# A nanobody against DNA phosphorothioation-associated protein 4

Target, DNA phosphorothioation-associated protein 4 from Thermodesulfobacteriota: MTESSKNSLNSSQRKSPPGSKRIFRATDKEELIQELLSEQIGIFKEIWRVMLFAAMVGYKNGRREPLKNVESGKGIDQATFGNCPAWPGILYLMALVVTQSSDSLSGSQSAEDLRVAAFQEYANGGLTLIRDFFGTRVLDLDGFLSFIDSQIKNDNYQVDLNLSI

Starting nanobody, numbered sequentially rather than by an antibody scheme: QVQLQESGGGLVQAGGSLRLSCAASGRTSSIKAMGWFRQAPGKEREFVAAVIWKDGSTYNADSVKGRFTISRDNAKNTVSLQMNSLKPEDTAVYYCAALDLNLGSLEFSLYWGQGTQVTVSS

The predicted pose of the binder on its target:
């Protein structure tokens, strides 16, 4: 197995029940994540929201990137992801949508590893896309809104604004 | 926002059958998958079965394979779970779930129903 897989597994409780494996971020993305959490942006109040947003960006763009390095003490408990009852459904159903494989469905540790890897790697890919958009520029709200516009406009996507009127 | 309403639960003897139904209403256009989870007292909520909305592919947990069948009904926003050969260990609250991947808002959202009780007596 790769060093990325080894690092992820060593930082998690491999024998924990399903749903207790922690969610990691690549160490090279920590500065970006802190900028996204800053009051200068003012959109993301909690790190788990940044991770969900980044995973959606990665999924939308087909960008799935292995985590090269993680810091073993900085995993996010899965209970932190929104409302705890909601998170297991997100993890399982997203894994099915993106993998289309029953291998991700069992209660085994290896299946949990697959589900967590899919989420983490799409989030990592999304963070790369955000970082690349800004390059060396300061990440501020206007720039971040420009990033969002770039992601929406290129797909001829109808925005669902059920409260827009 | 999506609302999910389960129906079809109840008390049944071991070896019997039940059919659960879940109707989705509200803003449903970006639903990508729907499925069923269950939670027995003192246990974590566990996956049962799911259908991928776009192509209708279905998936079952190993513990129910061959006994439960998930399907979409003629209404596009309804899923059903046919539960055959029921066992006492299938006793749980069954929750419908819908995964909404709204690409225009760049959001994941998961919606849960309120749950329906299934009790299998010996």

All structures and outcomes here are model predictions, unverified by experiment.

## CDR3 and the target helix around M56

The first variant was L103F, in CDR3, where the leucine lay against target M56, Y59, K60 and Y157. With the starting design as the incumbent, the predicted binding outcome was a large loss. No reliable pose emerged, perhaps because a rigid ring could not fit the space that suited leucine.

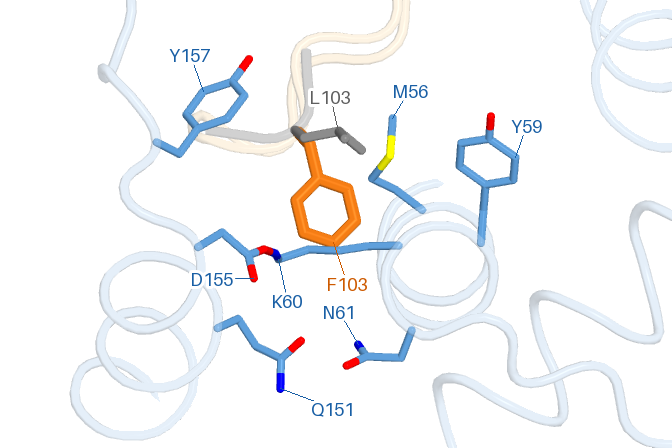
L103F overlaid on the earlier pose near target M56, Y59, K60 and Y157, with the old side chain gray, the new one orange and target residues blue. These views use one predicted model apiece and draw its polar contacts as dashes; the description keeps to bonds found in a majority of the models.

F108V replaced a CDR3 ring that rested on target L52, A55, M56 and M94. It left the nanobody a weaker binder in the model. Valine kept M56 and M94 and picked up I90, but no longer reached L52 or A55. Elsewhere, binder L101 gained target M94 and V97 while losing Y59, and several other contacts shifted. The smaller side chain probably underfilled this hydrophobic patch.

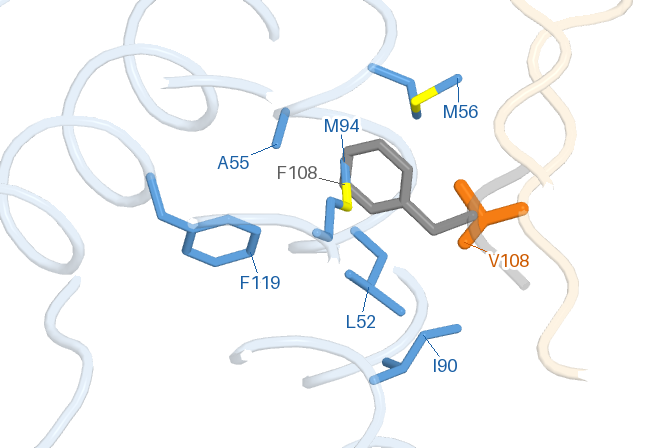
F108V with target L52, A55, M56, I90 and M94.

N102L changed a CDR3 asparagine that only grazed target M56. Against the target, the variant showed a large loss in computed affinity. The model could not place it with confidence. So faint a contact does not explain this, though asparagine may have supported a loop shape that leucine disfavors.

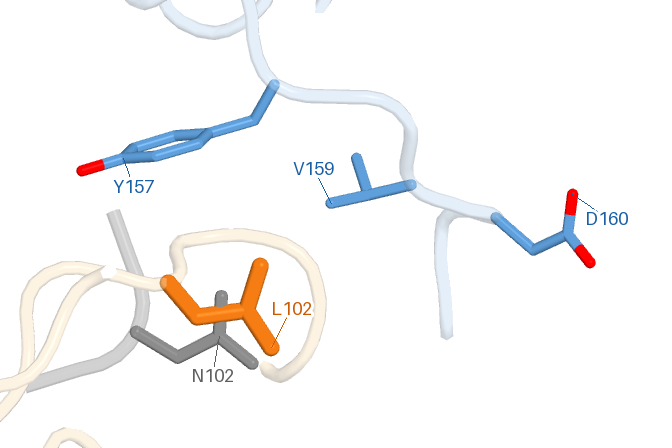
N102L with target Y157, V159 and D160.

## CDR2 and CDR3 across the helical face

In CDR2, I52F replaced an isoleucine nestled against target L96 and V97. The substitution appeared to leave predicted affinity far lower. The binding pose became uncertain, plausibly because the ring was too bulky for a close fit against the helix.

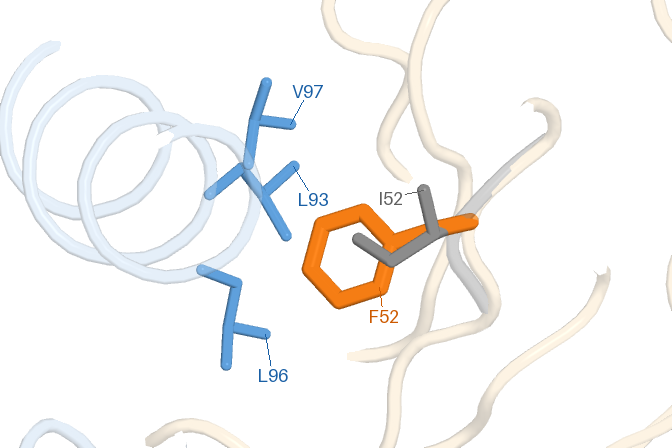
I52F overlaid on the earlier pose beside target L93, L96 and V97.

L103E put an acid in place of the leucine that met target M56, Y59, K60 and Y157. Under this substitution, modelled affinity went down sharply. Glutamate retained only the K60 contact, and even a neighboring lysine seemingly could not repay the lost nonpolar packing. Together with L103F, this suggested a need for both hydrophobicity and the right shape.

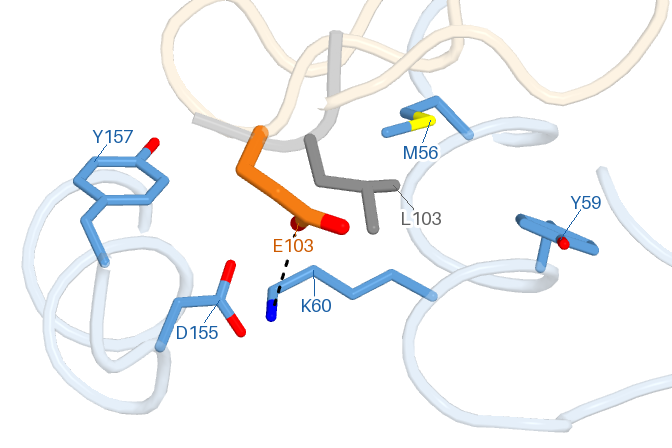
L103E with target M56, Y59, K60 and Y157.

A50Y enlarged a CDR2 alanine that brushed target L93 and L96. Predicted affinity turned out much lower. No dependable complex was found. The light contact probably did not mean there was room for a tyrosine.

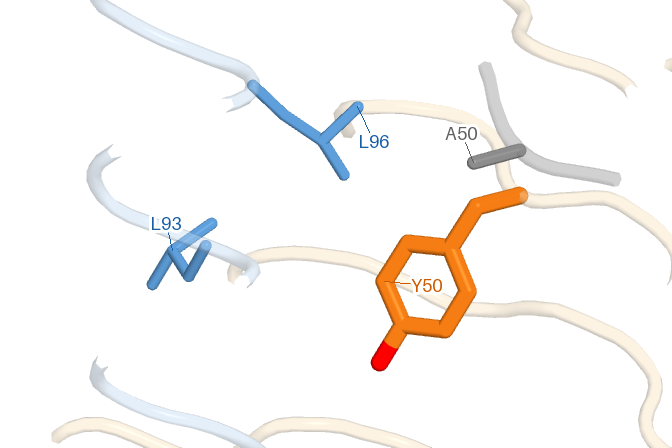
A50Y with target L93 and L96.

L99I altered the branching of a CDR3 leucine seated on target L93 and M94. Relative to the incumbent, the computed binding outcome was a heavy loss. The variant had no trustworthy pose. Since the two residues are isomers, shape was the likely cause: isoleucine branches next to the backbone, which could disturb the loop or its fit.

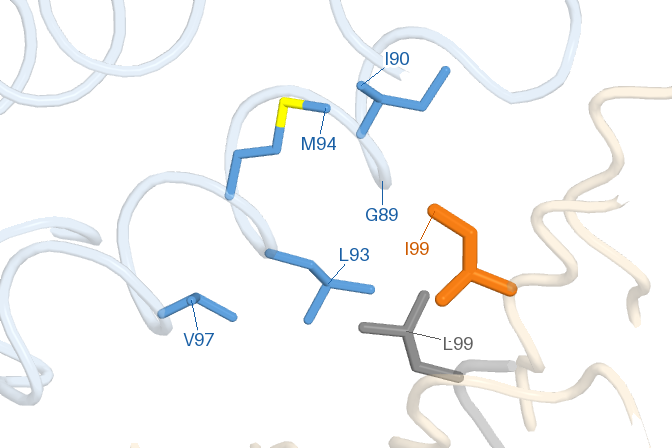
L99I with target G89, I90, L93, M94 and V97.

## The CDR loops along target P85 to V97

L110H, near the end of CDR3, replaced a leucine lying on target A86, G89 and I90. It made the nanobody a much stronger predicted binder, and the variant became the incumbent. The histidine itself held no consistent target contact, and the pose shifted. Binder A33 now met target L93, L99 reached target M56, and framework R45 formed a hydrogen bond to the backbone of target P85. Binder F37, L101 and L103 lost target L93, M56 and Y157, respectively. Removing the leucine may have let the whole binder settle better, although the contacts alone do not establish why.

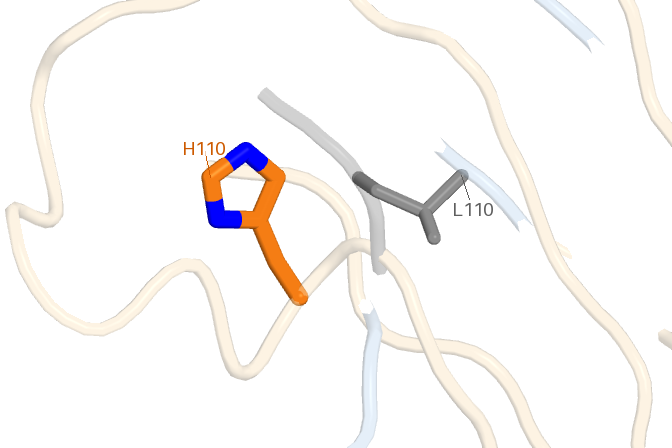
L110H with the old binder overlaid on the new pose and no target residue near enough to draw.

On this background, I52Y replaced the CDR2 isoleucine, which still rested on target L96 and V97. The variant showed a steep loss in predicted affinity. As with phenylalanine, there was no credible pose, suggesting that this site had too little room for a ring, with or without a hydroxyl.

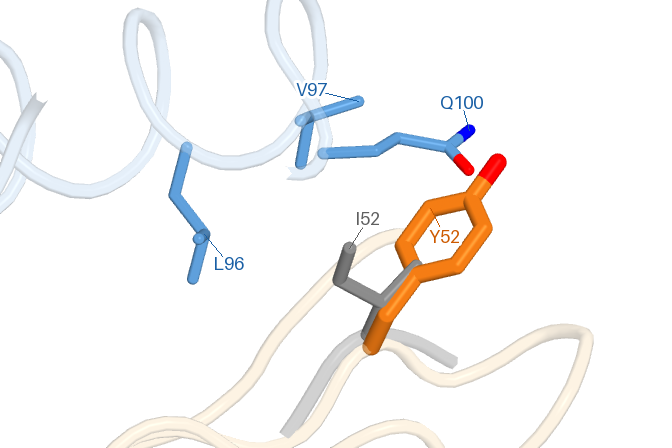
I52Y overlaid on the earlier pose beside target L96, V97 and Q100.

A98E changed an alanine at the base of CDR3 that had only marginal contact with target L93. It appeared to leave computed affinity far lower. The model did not settle on a complex. A longer, charged side chain would likely be hard to accommodate beside that nonpolar residue.

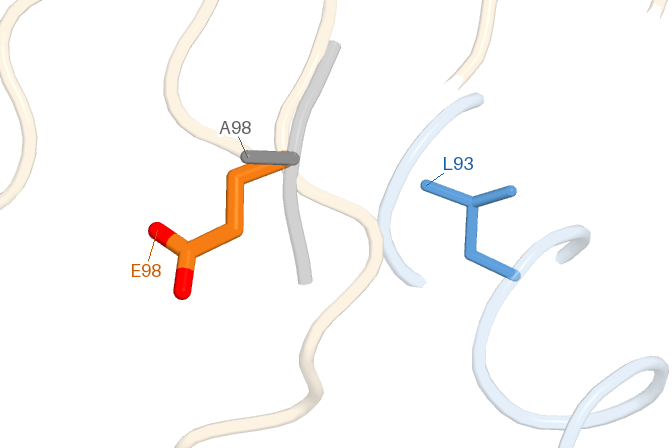
A98E overlaid on the earlier pose beside target L93.

L106N replaced a CDR3 leucine that, in the shifted pose, leaned on target I43 and F53. Under this substitution, predicted affinity fell a long way. Asparagine lost F53 and only skimmed I43, consistent with a polar amide being a poor partner for two hydrophobic side chains.

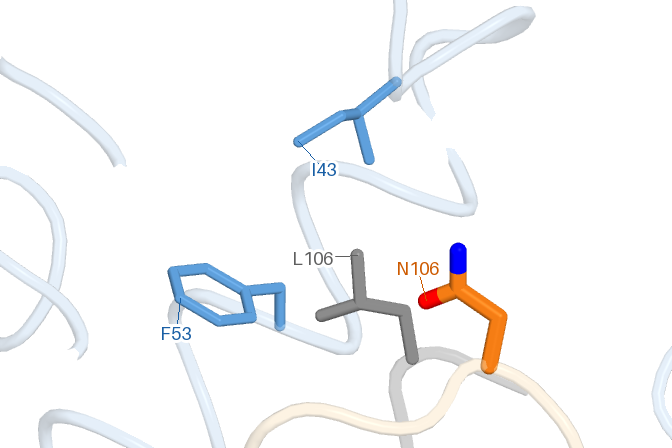
L106N with target I43 and F53.

## The flanks of CDR3 and CDR1

Y111Q exchanged a tyrosine at the end of CDR3 that just reached target A86. Modelled affinity turned out higher, and this variant, which also carried L110H, became the incumbent. Glutamine made only faint contacts with target M56, A86 and I90. These do not clearly account for the gain, though a slimmer, more flexible side chain may have eased the fit.

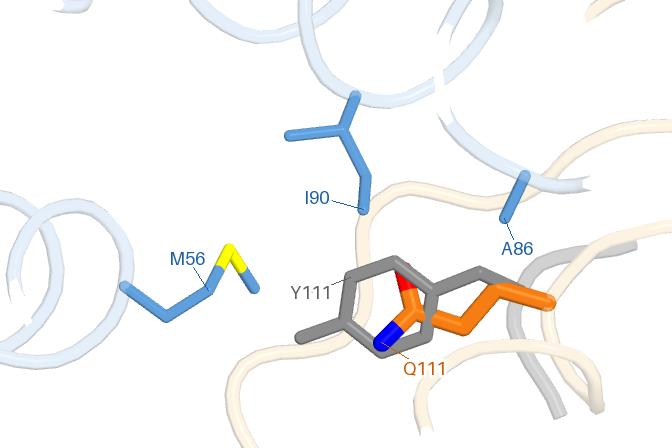
Y111Q with target M56, A86 and I90.

S109N modified a CDR3 serine in contact with target P85. The predicted binding outcome, compared with the incumbent, was a wash, and serine was kept. Asparagine also rested on P85, so either small polar residue seemed to serve.

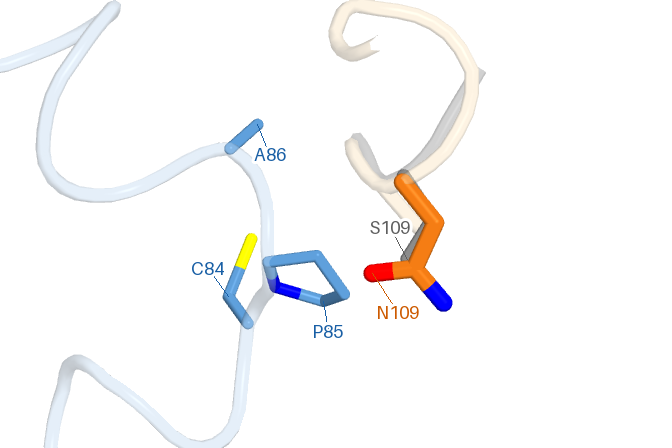
S109N with target C84, P85 and A86.

D100E lengthened a CDR3 aspartate that lightly touched target M56. It left the nanobody a far weaker binder in the model. No convincing pose remained. The charge was conserved and the original contact weak, so the interface offered little explanation; the shorter acid may have helped organize the loop.

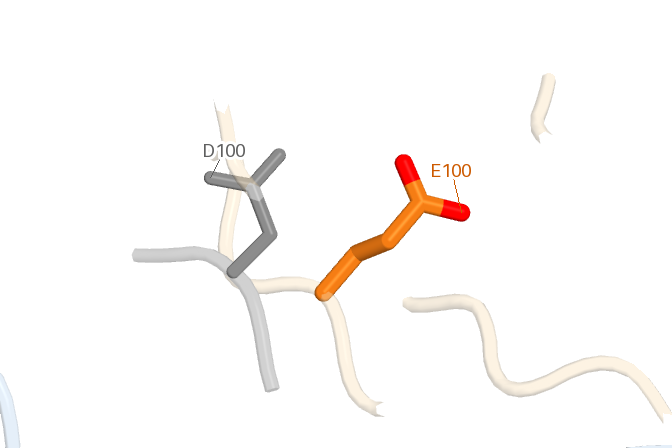
D100E with no target residue near enough to draw.

In CDR1, A33H replaced the alanine that sat against target L93. The variant registered a large loss in computed affinity. Its placement was unreliable, probably because an imidazole ring crowded a spot where a methyl group had fitted.

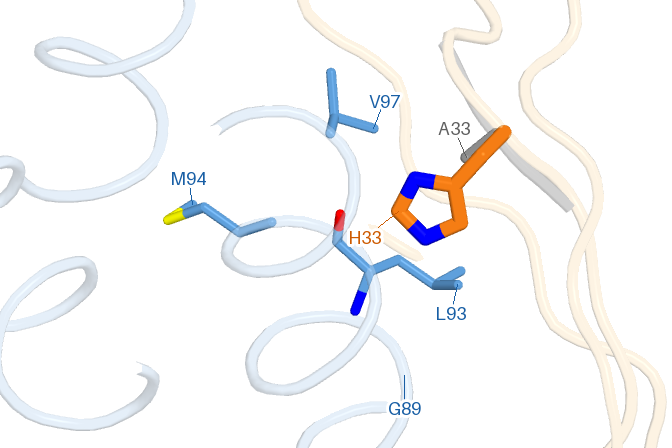
A33H overlaid on the earlier pose near target G89, L93, M94 and V97.

## The interface as a whole

The best design carried L110H and Y111Q, had a confidently modelled interface, and was predicted to bind far better than the starting nanobody.

Final sequence: QVQLQESGGGLVQAGGSLRLSCAASGRTSSIKAMGWFRQAPGKEREFVAAVIWKDGSTYNADSVKGRFTISRDNAKNTVSLQMNSLKPEDTAVYYCAALDLNLGSLEFSHQWGQGTQVTVSS

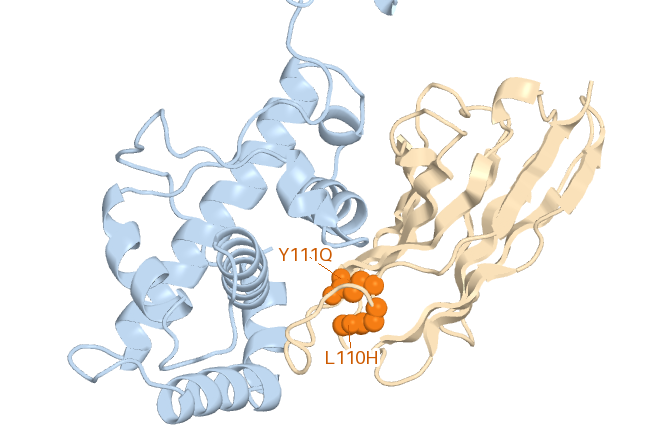
The final complex, with the target pale blue, the binder pale orange and side chains that differ from the start as orange spheres.

The predictions favor a binder that covers the target's hydrophobic helical face with closely fitted nonpolar side chains. In CDR3, that means leucine at 99 against target M56, Y59, L93 and M94, leucine at 103 against M56, V57, K60 and Q151, and leucine at 106 against I43 and F53. Position 108 favors phenylalanine over the smaller valine, covering target L52, F53, M56 and I90. In CDR2, position 52 favors isoleucine over an aromatic ring beside target L96 and V97.

Other binder residues contributed contacts but were never varied, so their preferences remain open. L101 lay on the M56 helix, and framework F37, F47 and W112 covered target residues including P85, P88, Y92 and L105. Binder R45 and Y59 hydrogen-bonded to the target backbone at P85 and Q100, respectively.

Around this core, the predictions favor keeping alanine at 33, 50 and 98, near target L93, and retaining D100 and N102. At the end of CDR3 they favor histidine at 110 and glutamine at 111, neither pressing on the target, while 109 accepts serine or asparagine. They argue against added bulk along target L93 to V97, a ring or an acid at 103, and an amide at 106. Even conservative swaps deserve caution, since L99I and D100E each carried a large predicted cost.